# A nanobody against a Campylobacterales 4-fold beta flower protein

Target, a 4-fold beta flower protein from Campylobacterales (possibly one domain of it): MIKIFYWNGKYFGFIKNGNLFSSTSEYLGWIDNDGTVWNKDGHYVGEQVEENYILRKTNKIKPMSRMPKMTPMSPMSPMSPMNKMGKMGRMGWIDALDDFQNQDN

Starting nanobody: QVQLVESGGGLVQAGDSLRLSCAASGRINSIYAMAWFRQAPGKEREFVAAITRLGSSTYYADSVRGRFTISKDNAKNTVNLRMNSLKSEDTAIYYCAAIEDEYELSEIRASNADYWGQGTQVTVSS

Here is the predicted structure of the unmutated complex.
Amino acid sequence: MIKIFYWNGKYFGFIKNGNLFSSTSEYLGWIDNDGTVWNKDGHYVGEQVEENYILRKTNKIKPMSRMPKMTPMSPMSPMSPMNKMGKMGRMGWIDALDDFQNQDN
Amino acid sequence: QVQLVESGGGLVQAGDSLRLSCAASGRINSIYAMAWFRQAPGKEREFVAAITRLGSSTYYADSVRGRFTISKDNAKNTVNLRMNSLKSEDTAIYYCAAIEDEYELSEIRASNADYWGQGTQVTVSS
């Protein structure tokens, strides 16, 4: 289980068995072996970086969509970790976790 | 399921360099870190070095720090251990390991590894 944070250090959720979950264990999508992140509809989100973050390059042509994966069983929610210190902006990248804001479904 | 296959072991002389490789396959997207351990005859398996799956952090045992370099080839899902200035004390079977759970790399022990390779023999003659 790997904790995922916004670039500003706020806790977002976690990765388990290659699947991305919110802090309340809502299934959000998956991560490929190369670190590419897809939402549950199979649309490109971004790249896992530094183990604990998901960012997207502003100048990247989005890869073609993938077939959605079967929805996994939701794991028990872990205890929320403390927030981290925010990181300095990374030129040419944005925080891709904003794609999962509560307005999509 | 993750499969690990080590390669690159052999017989070398003291002072030589050697490069070990560990090819990972399967559900690598569930892995937090990969590590090298080694086991000399009659001794317990000891930690050598670790790297996070995306390569953001590394950690080395004191006995190898400054001589060994762990690195990752992200395109091939391969972790390498470049061993310089080899000594007879480095003679061991070297094992690749994969760790699913997040730990401080300095605190990784053999009991934390979820997957193991079969090992590759490194022999350093004087």

The site combined the target's N-terminal residues M1 to K3, its loop at N17 and G18, the stretch around N33, and the segment from Q48 to N52. The nanobody's CDR1 lay along target N17 and N33, CDR2 gathered around target E51, and CDR3 met the N-terminus. Residues are numbered sequentially along each chain, without an antibody numbering scheme.

All structures and binding effects described here were computed, and none was measured. Each candidate was built from the current lead, initially the starting nanobody, and compared with it.

## The three CDRs

With N29D+Y32D in CDR1, predicted engagement with the target was greatly impaired. Binder N29 had rested against target G18 and hydrogen-bonded to I31 and N33, while binder Y32 had lain across target I2 and E51. The candidate could not be placed reliably, so its contacts were unknown. Trading a ring for a carboxylate beside E51 looked unfavorable, but this pair could not separate the two swaps.

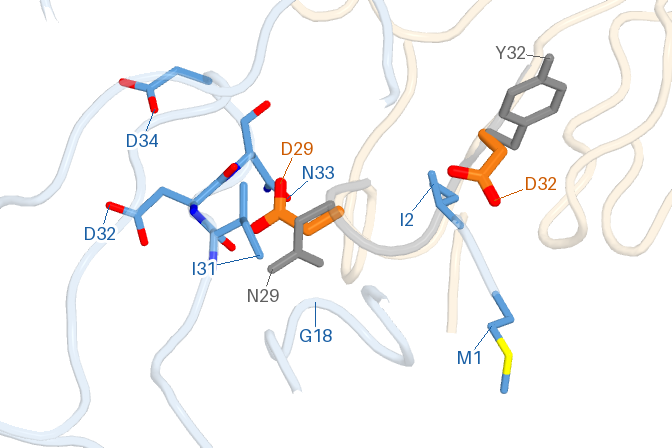
N29D+Y32D laid onto the earlier pose, with old side chains in gray, new ones in orange, and target residues including I2, G18, I31 and N33 in blue. In every panel, a dashed line is a polar contact in that particular model; the description keeps to bonds found in a majority of the models.

The D101F candidate, changed in CDR3, was predicted to be a worse binder than the current lead. The aspartate had hydrogen-bonded to the backbone of target M1, which the phenylalanine only grazed. In CDR2, S56 gained a hydrogen bond to target E51 and R53 lost one. The ring probably gave up a polar contact without finding much surface to cover in return.

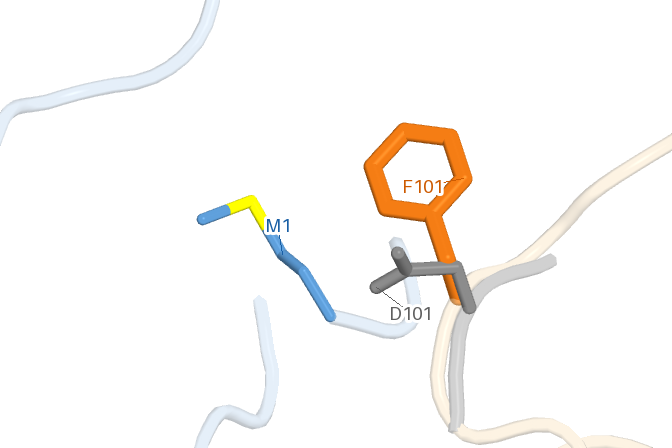
D101F beside target M1.

Swapping in L54P+E102N left a much weaker predicted binder, with no dependable pose. In CDR2, L54 had touched target Q48, V49 and E51 and bonded to E51 through its backbone. In CDR3, E102 had bonded to target N52 and the K3 backbone. Proline has no backbone NH to donate, and asparagine is shorter than glutamate and uncharged, so either swap could have been responsible.

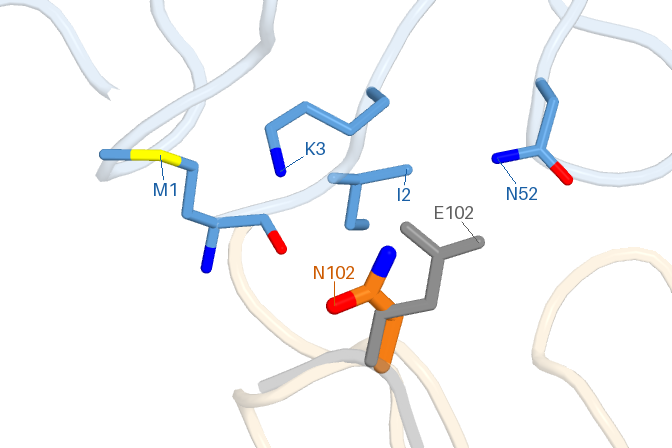
E102N, from L54P+E102N laid onto the earlier pose, with target M1, I2, K3 and N52.

## CDR2 around target E51

Once L54F was made, the modelled interaction was strengthened, and this candidate became the current lead. Phenylalanine kept the backbone bond to target E51 and the packing against Q48 and E51, and it reached G35 in place of V49. Binder S56 gained a bond to E51, while binder R27 and R53 lost theirs to target N17 and Q48, respectively. The broad ring may have covered this surface better than leucine, since a glycine such as G35 leaves the backbone accessible.

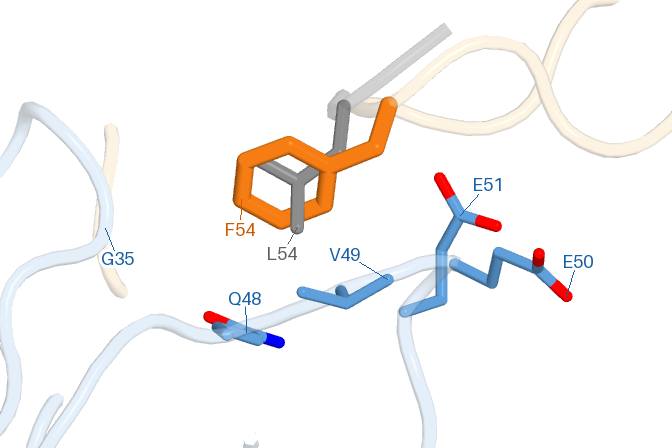
L54F with target G35 and Q48 to E51.

The T52V candidate, built from that new lead, was by far the weaker binder in the prediction. Binder T52 had both packed against target E51 and hydrogen-bonded to it, and with valine no reliable pose emerged. Valine is nearly the same shape as threonine but has a methyl in place of the hydroxyl, which pointed to that hydrogen bond as the important loss.

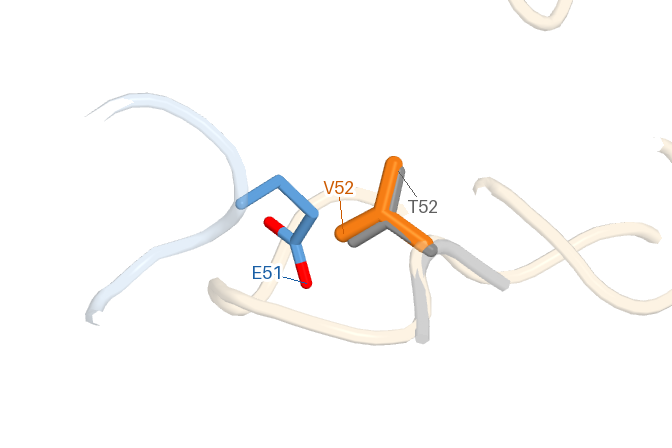
T52V laid onto the earlier pose, beside target E51.

## The surface from target N33 to Q48

When the binder took on I28L in CDR1, its expected engagement was about the same, and the current lead kept isoleucine. Both residues lay against target N33 and bonded to it through the backbone, a contact that need not depend on where the side chain branches. Binder R27 regained its bond to the target N17 backbone, with no evident benefit.

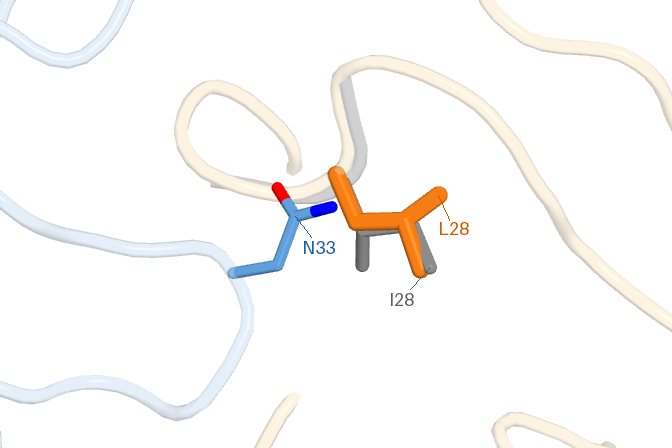
I28L beside target N33.

The F54R candidate was computed to bind worse than the current lead. Arginine preserved the packing against target Q48 and E51 and the backbone bond to E51, but lost G35. Neither a positive charge near the target's glutamates nor the restored bond from binder R53 to Q48 compensated, suggesting that a broad packing face mattered more here than charge.

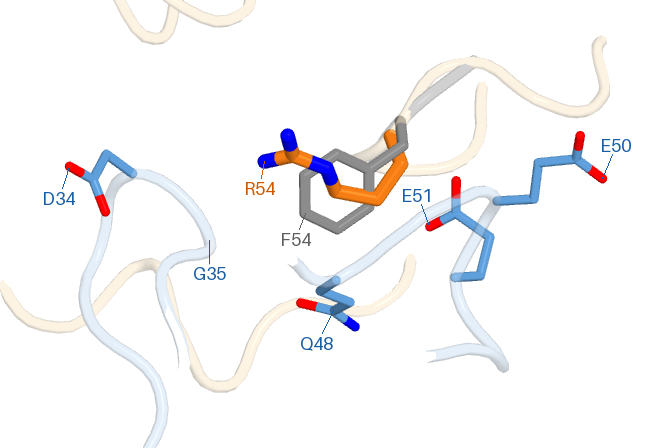
F54R with target D34, G35, Q48, E50 and E51.

## The target's N-terminus and E51 loop

Swapping in E102L made the nanobody a far weaker predicted binder. In the current lead, E102 made a backbone-to-backbone hydrogen bond with target M1 and also bonded to N52 and the K3 backbone. Leucine held no consistent contact, and in CDR1, N29 and S30 lost touch with target G18 and N17. The carboxylate apparently anchored CDR3 through bonds that a hydrocarbon side chain cannot form.

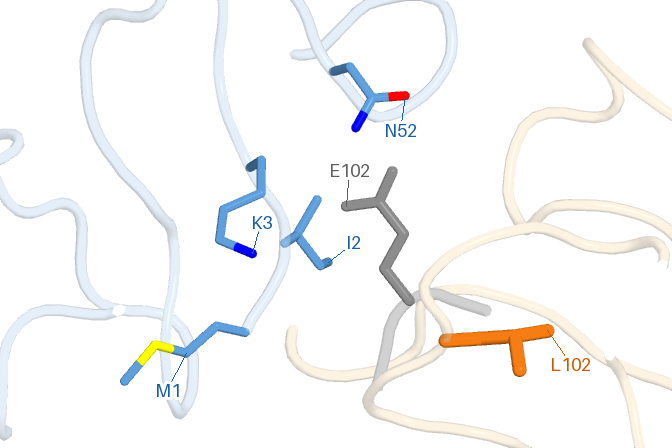
E102L with target M1, I2, K3 and N52.

Once F54L+S56Q was made in CDR2, the computed interaction was severely undermined. Leucine kept its contacts with target Q48 and E51 but gave up G35. Glutamine still lay against target E50, but bonded to its backbone where serine had bonded to E51. Binder R53 and G55 also lost their backbone bonds to E51, as did G26 to target N33. The loss seemed larger than undoing L54F would explain, hinting that the longer residue at 56 disturbed the loop, though it was never tried alone on the current lead.

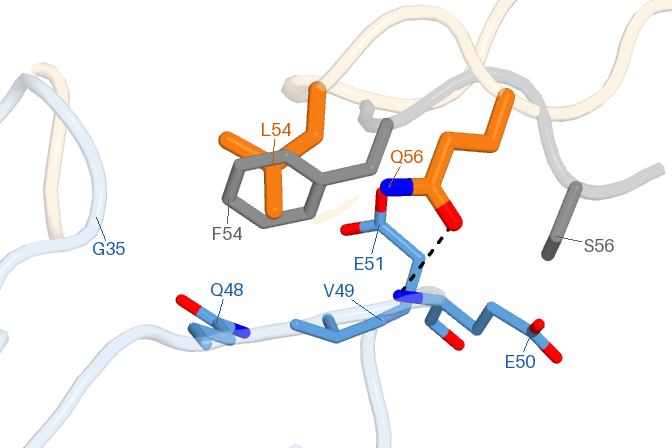
F54L+S56Q with target G35 and Q48 to E51.

The Y32D candidate was a much weaker predicted binder than the current lead. Tyrosine had spanned target I2 and E51, whereas aspartate gave no trustworthy pose. This swap was therefore damaging even without N29D, plausibly because it removed the ring's packing surface and brought a negative charge near E51.

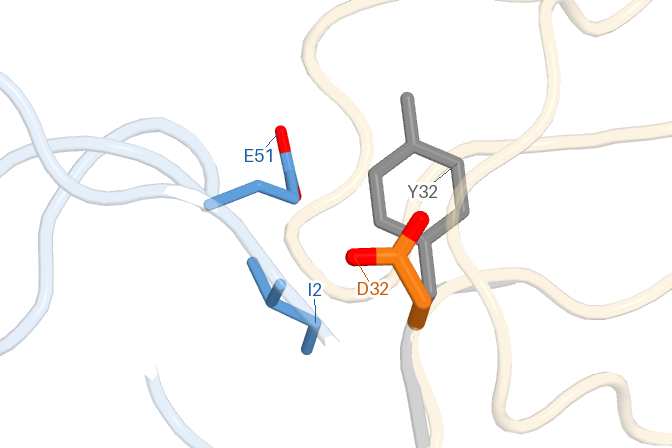
Y32D laid onto the earlier pose, with target I2 and E51.

With F54G, modelled engagement was sharply impaired. Glycine kept the backbone bond to target E51 but lost all packing against G35, Q48 and E51. Neighboring binder R53 lost its bonds to target N33 and E51 while regaining the one to Q48. A large side chain at 54 probably both covered the target and steadied CDR2.

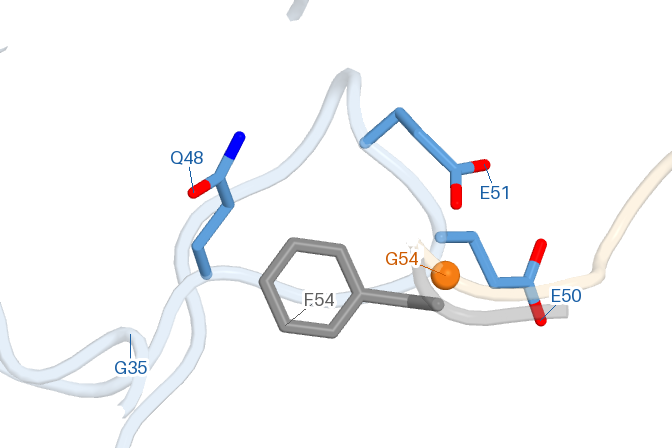
F54G with target G35, Q48, E50 and E51.

The T52H candidate was predicted to be a far worse binder than the current lead. Threonine's bond and packing with target E51 gave way to a complex that could not be modelled with confidence. Histidine can donate a hydrogen bond, but its ring was probably too bulky. Together with valine, it suggested that this position needed both small size and a hydroxyl.

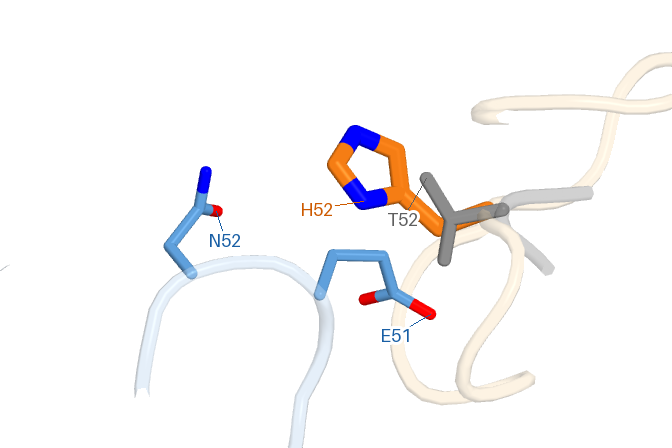
T52H laid onto the earlier pose, with target E51 and N52.

## CDR1 at target N17 and CDR3 at target K3

Swapping in S30I gave a stronger predicted binder, which became the current lead, carrying L54F with it. Isoleucine sat against target N17 as serine had. Nearby, binder R27 gained hydrogen bonds to both the backbone and side chain of N17, while binder N29 lost contact with target G18. The larger, branched side chain may have fitted N17 more closely or helped position CDR1.

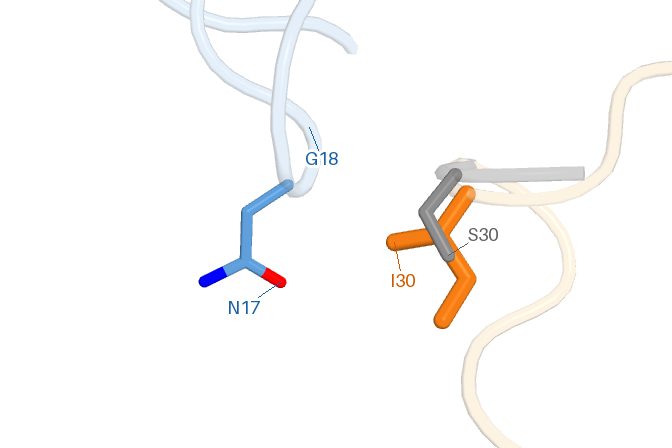
S30I with target N17 and G18.

Once E100V+E102D was made in CDR3, the predicted interaction was strengthened, and both swaps joined the current lead. Binder E100 had only brushed target M1 and I2 in the preceding lead, whereas V100 formed a backbone-to-backbone bond with M1. D102 retained the glutamate's bonds to target M1, K3 and N52, as well as a salt bridge to K3 that was present by then, and added packing against I2 and K3. A shorter acid may have drawn the loop closer, and valine may have favored an extended backbone, but neither swap was tested alone.

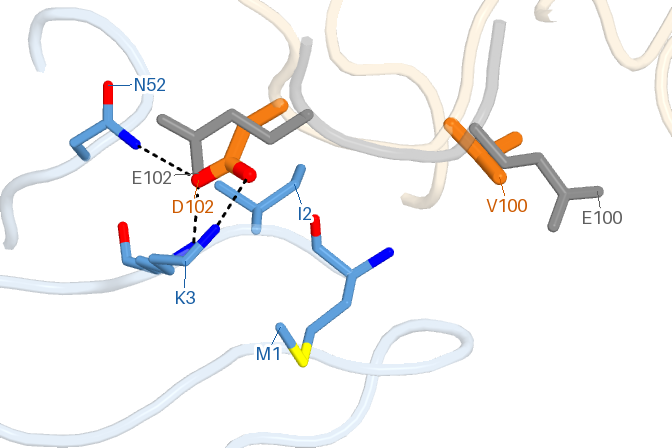
E100V+E102D with target M1, I2, K3 and N52.

## Along CDR1

The G26A candidate was computed to be neither stronger nor weaker than the current lead, and was not carried forward. Alanine made the same backbone bond to target N33 as glycine, so the extra methyl seemed to be tolerated without adding anything.

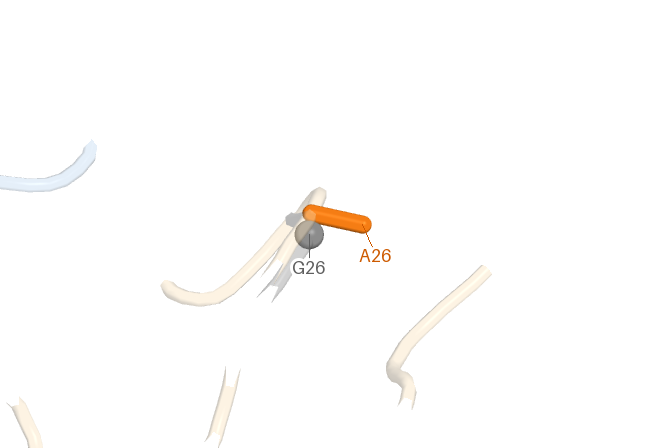
G26A, with no target residue near enough to be drawn.

When the binder took on I30V, its predicted engagement was essentially preserved, and isoleucine stayed in the current lead. Valine rested against target N17 in the same way, suggesting that either branched, nonpolar side chain was enough.

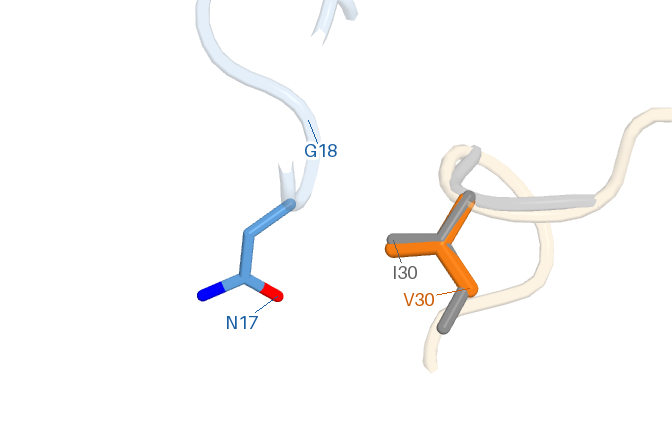
I30V with target N17 and G18.

The Y32K candidate was modelled as a far worse binder than the current lead. Tyrosine had covered target I2 and E51, and lysine yielded no reliable pose despite a charge complementary to E51. Since both an acid and a base fared badly here, loss of the ring was the likelier common cause.

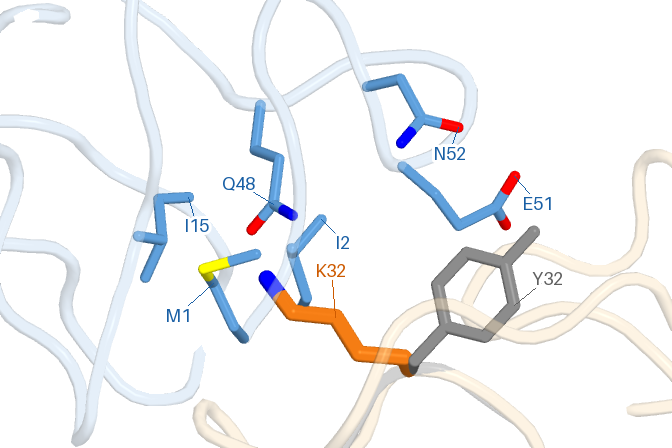
Y32K laid onto the earlier pose, with target residues including I2, I15, Q48 and E51.

Swapping in Y32M left a much weaker predicted binder. Methionine still touched target I2 and E51, but binder G55 lost its backbone bond to E51, and binder D102 lost its packing against I2 and its bond to the target K3 backbone. Nonpolar contact alone seemed insufficient, and the rigid tyrosine ring may also have helped seat CDR2 and CDR3.

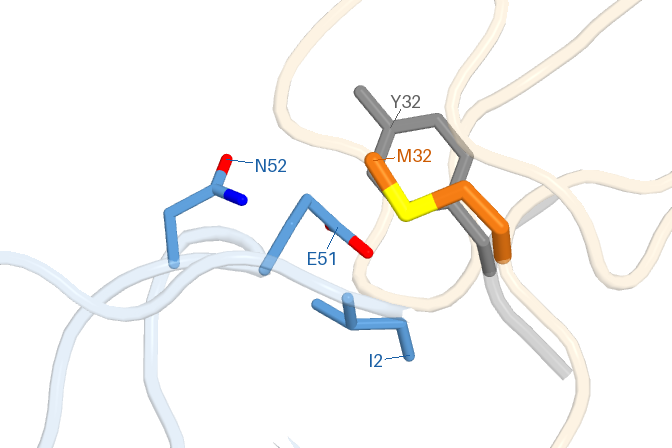
Y32M with target I2, E51 and N52.

## The whole interface

The best design carried S30I+L54F+E100V+E102D. It was predicted to bind far better than the starting nanobody, and its interface was modelled with confidence.

Final nanobody: QVQLVESGGGLVQAGDSLRLSCAASGRINIIYAMAWFRQAPGKEREFVAAITRFGSSTYYADSVRGRFTISKDNAKNTVNLRMNSLKSEDTAIYYCAAIVDDYELSEIRASNADYWGQGTQVTVSS

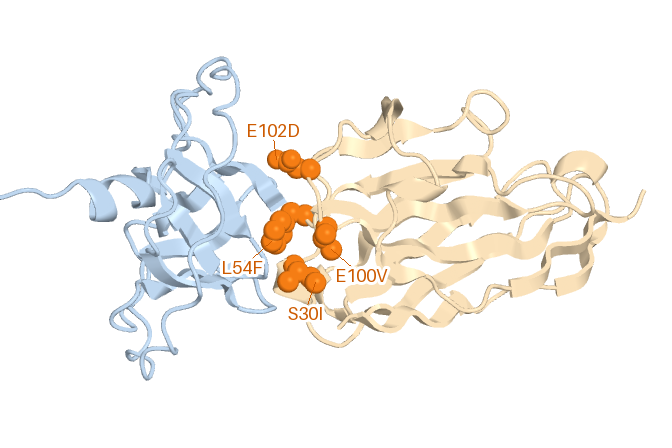
The final complex, with the target in pale blue, the binder in pale orange, and side chains that differ from the start as orange spheres.

The predictions favored a binder that surrounded target E51 with hydrogen bonds, from the small hydroxyl residues T52 and S56 and the backbone of residues 53 to 55. Aromatic rings were preferred alongside them, with binder Y32 across target I2 and E51, and F54 against Q48 and E51. The contact between F54 and target G35 was absent from the final model, so it may not explain that preference.

At the target's N-terminus, the predictions favored aspartate at binder 101 and an acid at 102, best as D102 together with V100. In CDR1, they favored isoleucine or valine at 30 against target N17, while the backbone contacts to target N33 tolerated conservative swaps at 26 and 28. The changes to avoid were charged or flexible replacements for Y32, valine or histidine at 52, loss of the ring at 54, hydrophobic residues at 101 or 102 and, less certainly, a longer side chain at 56.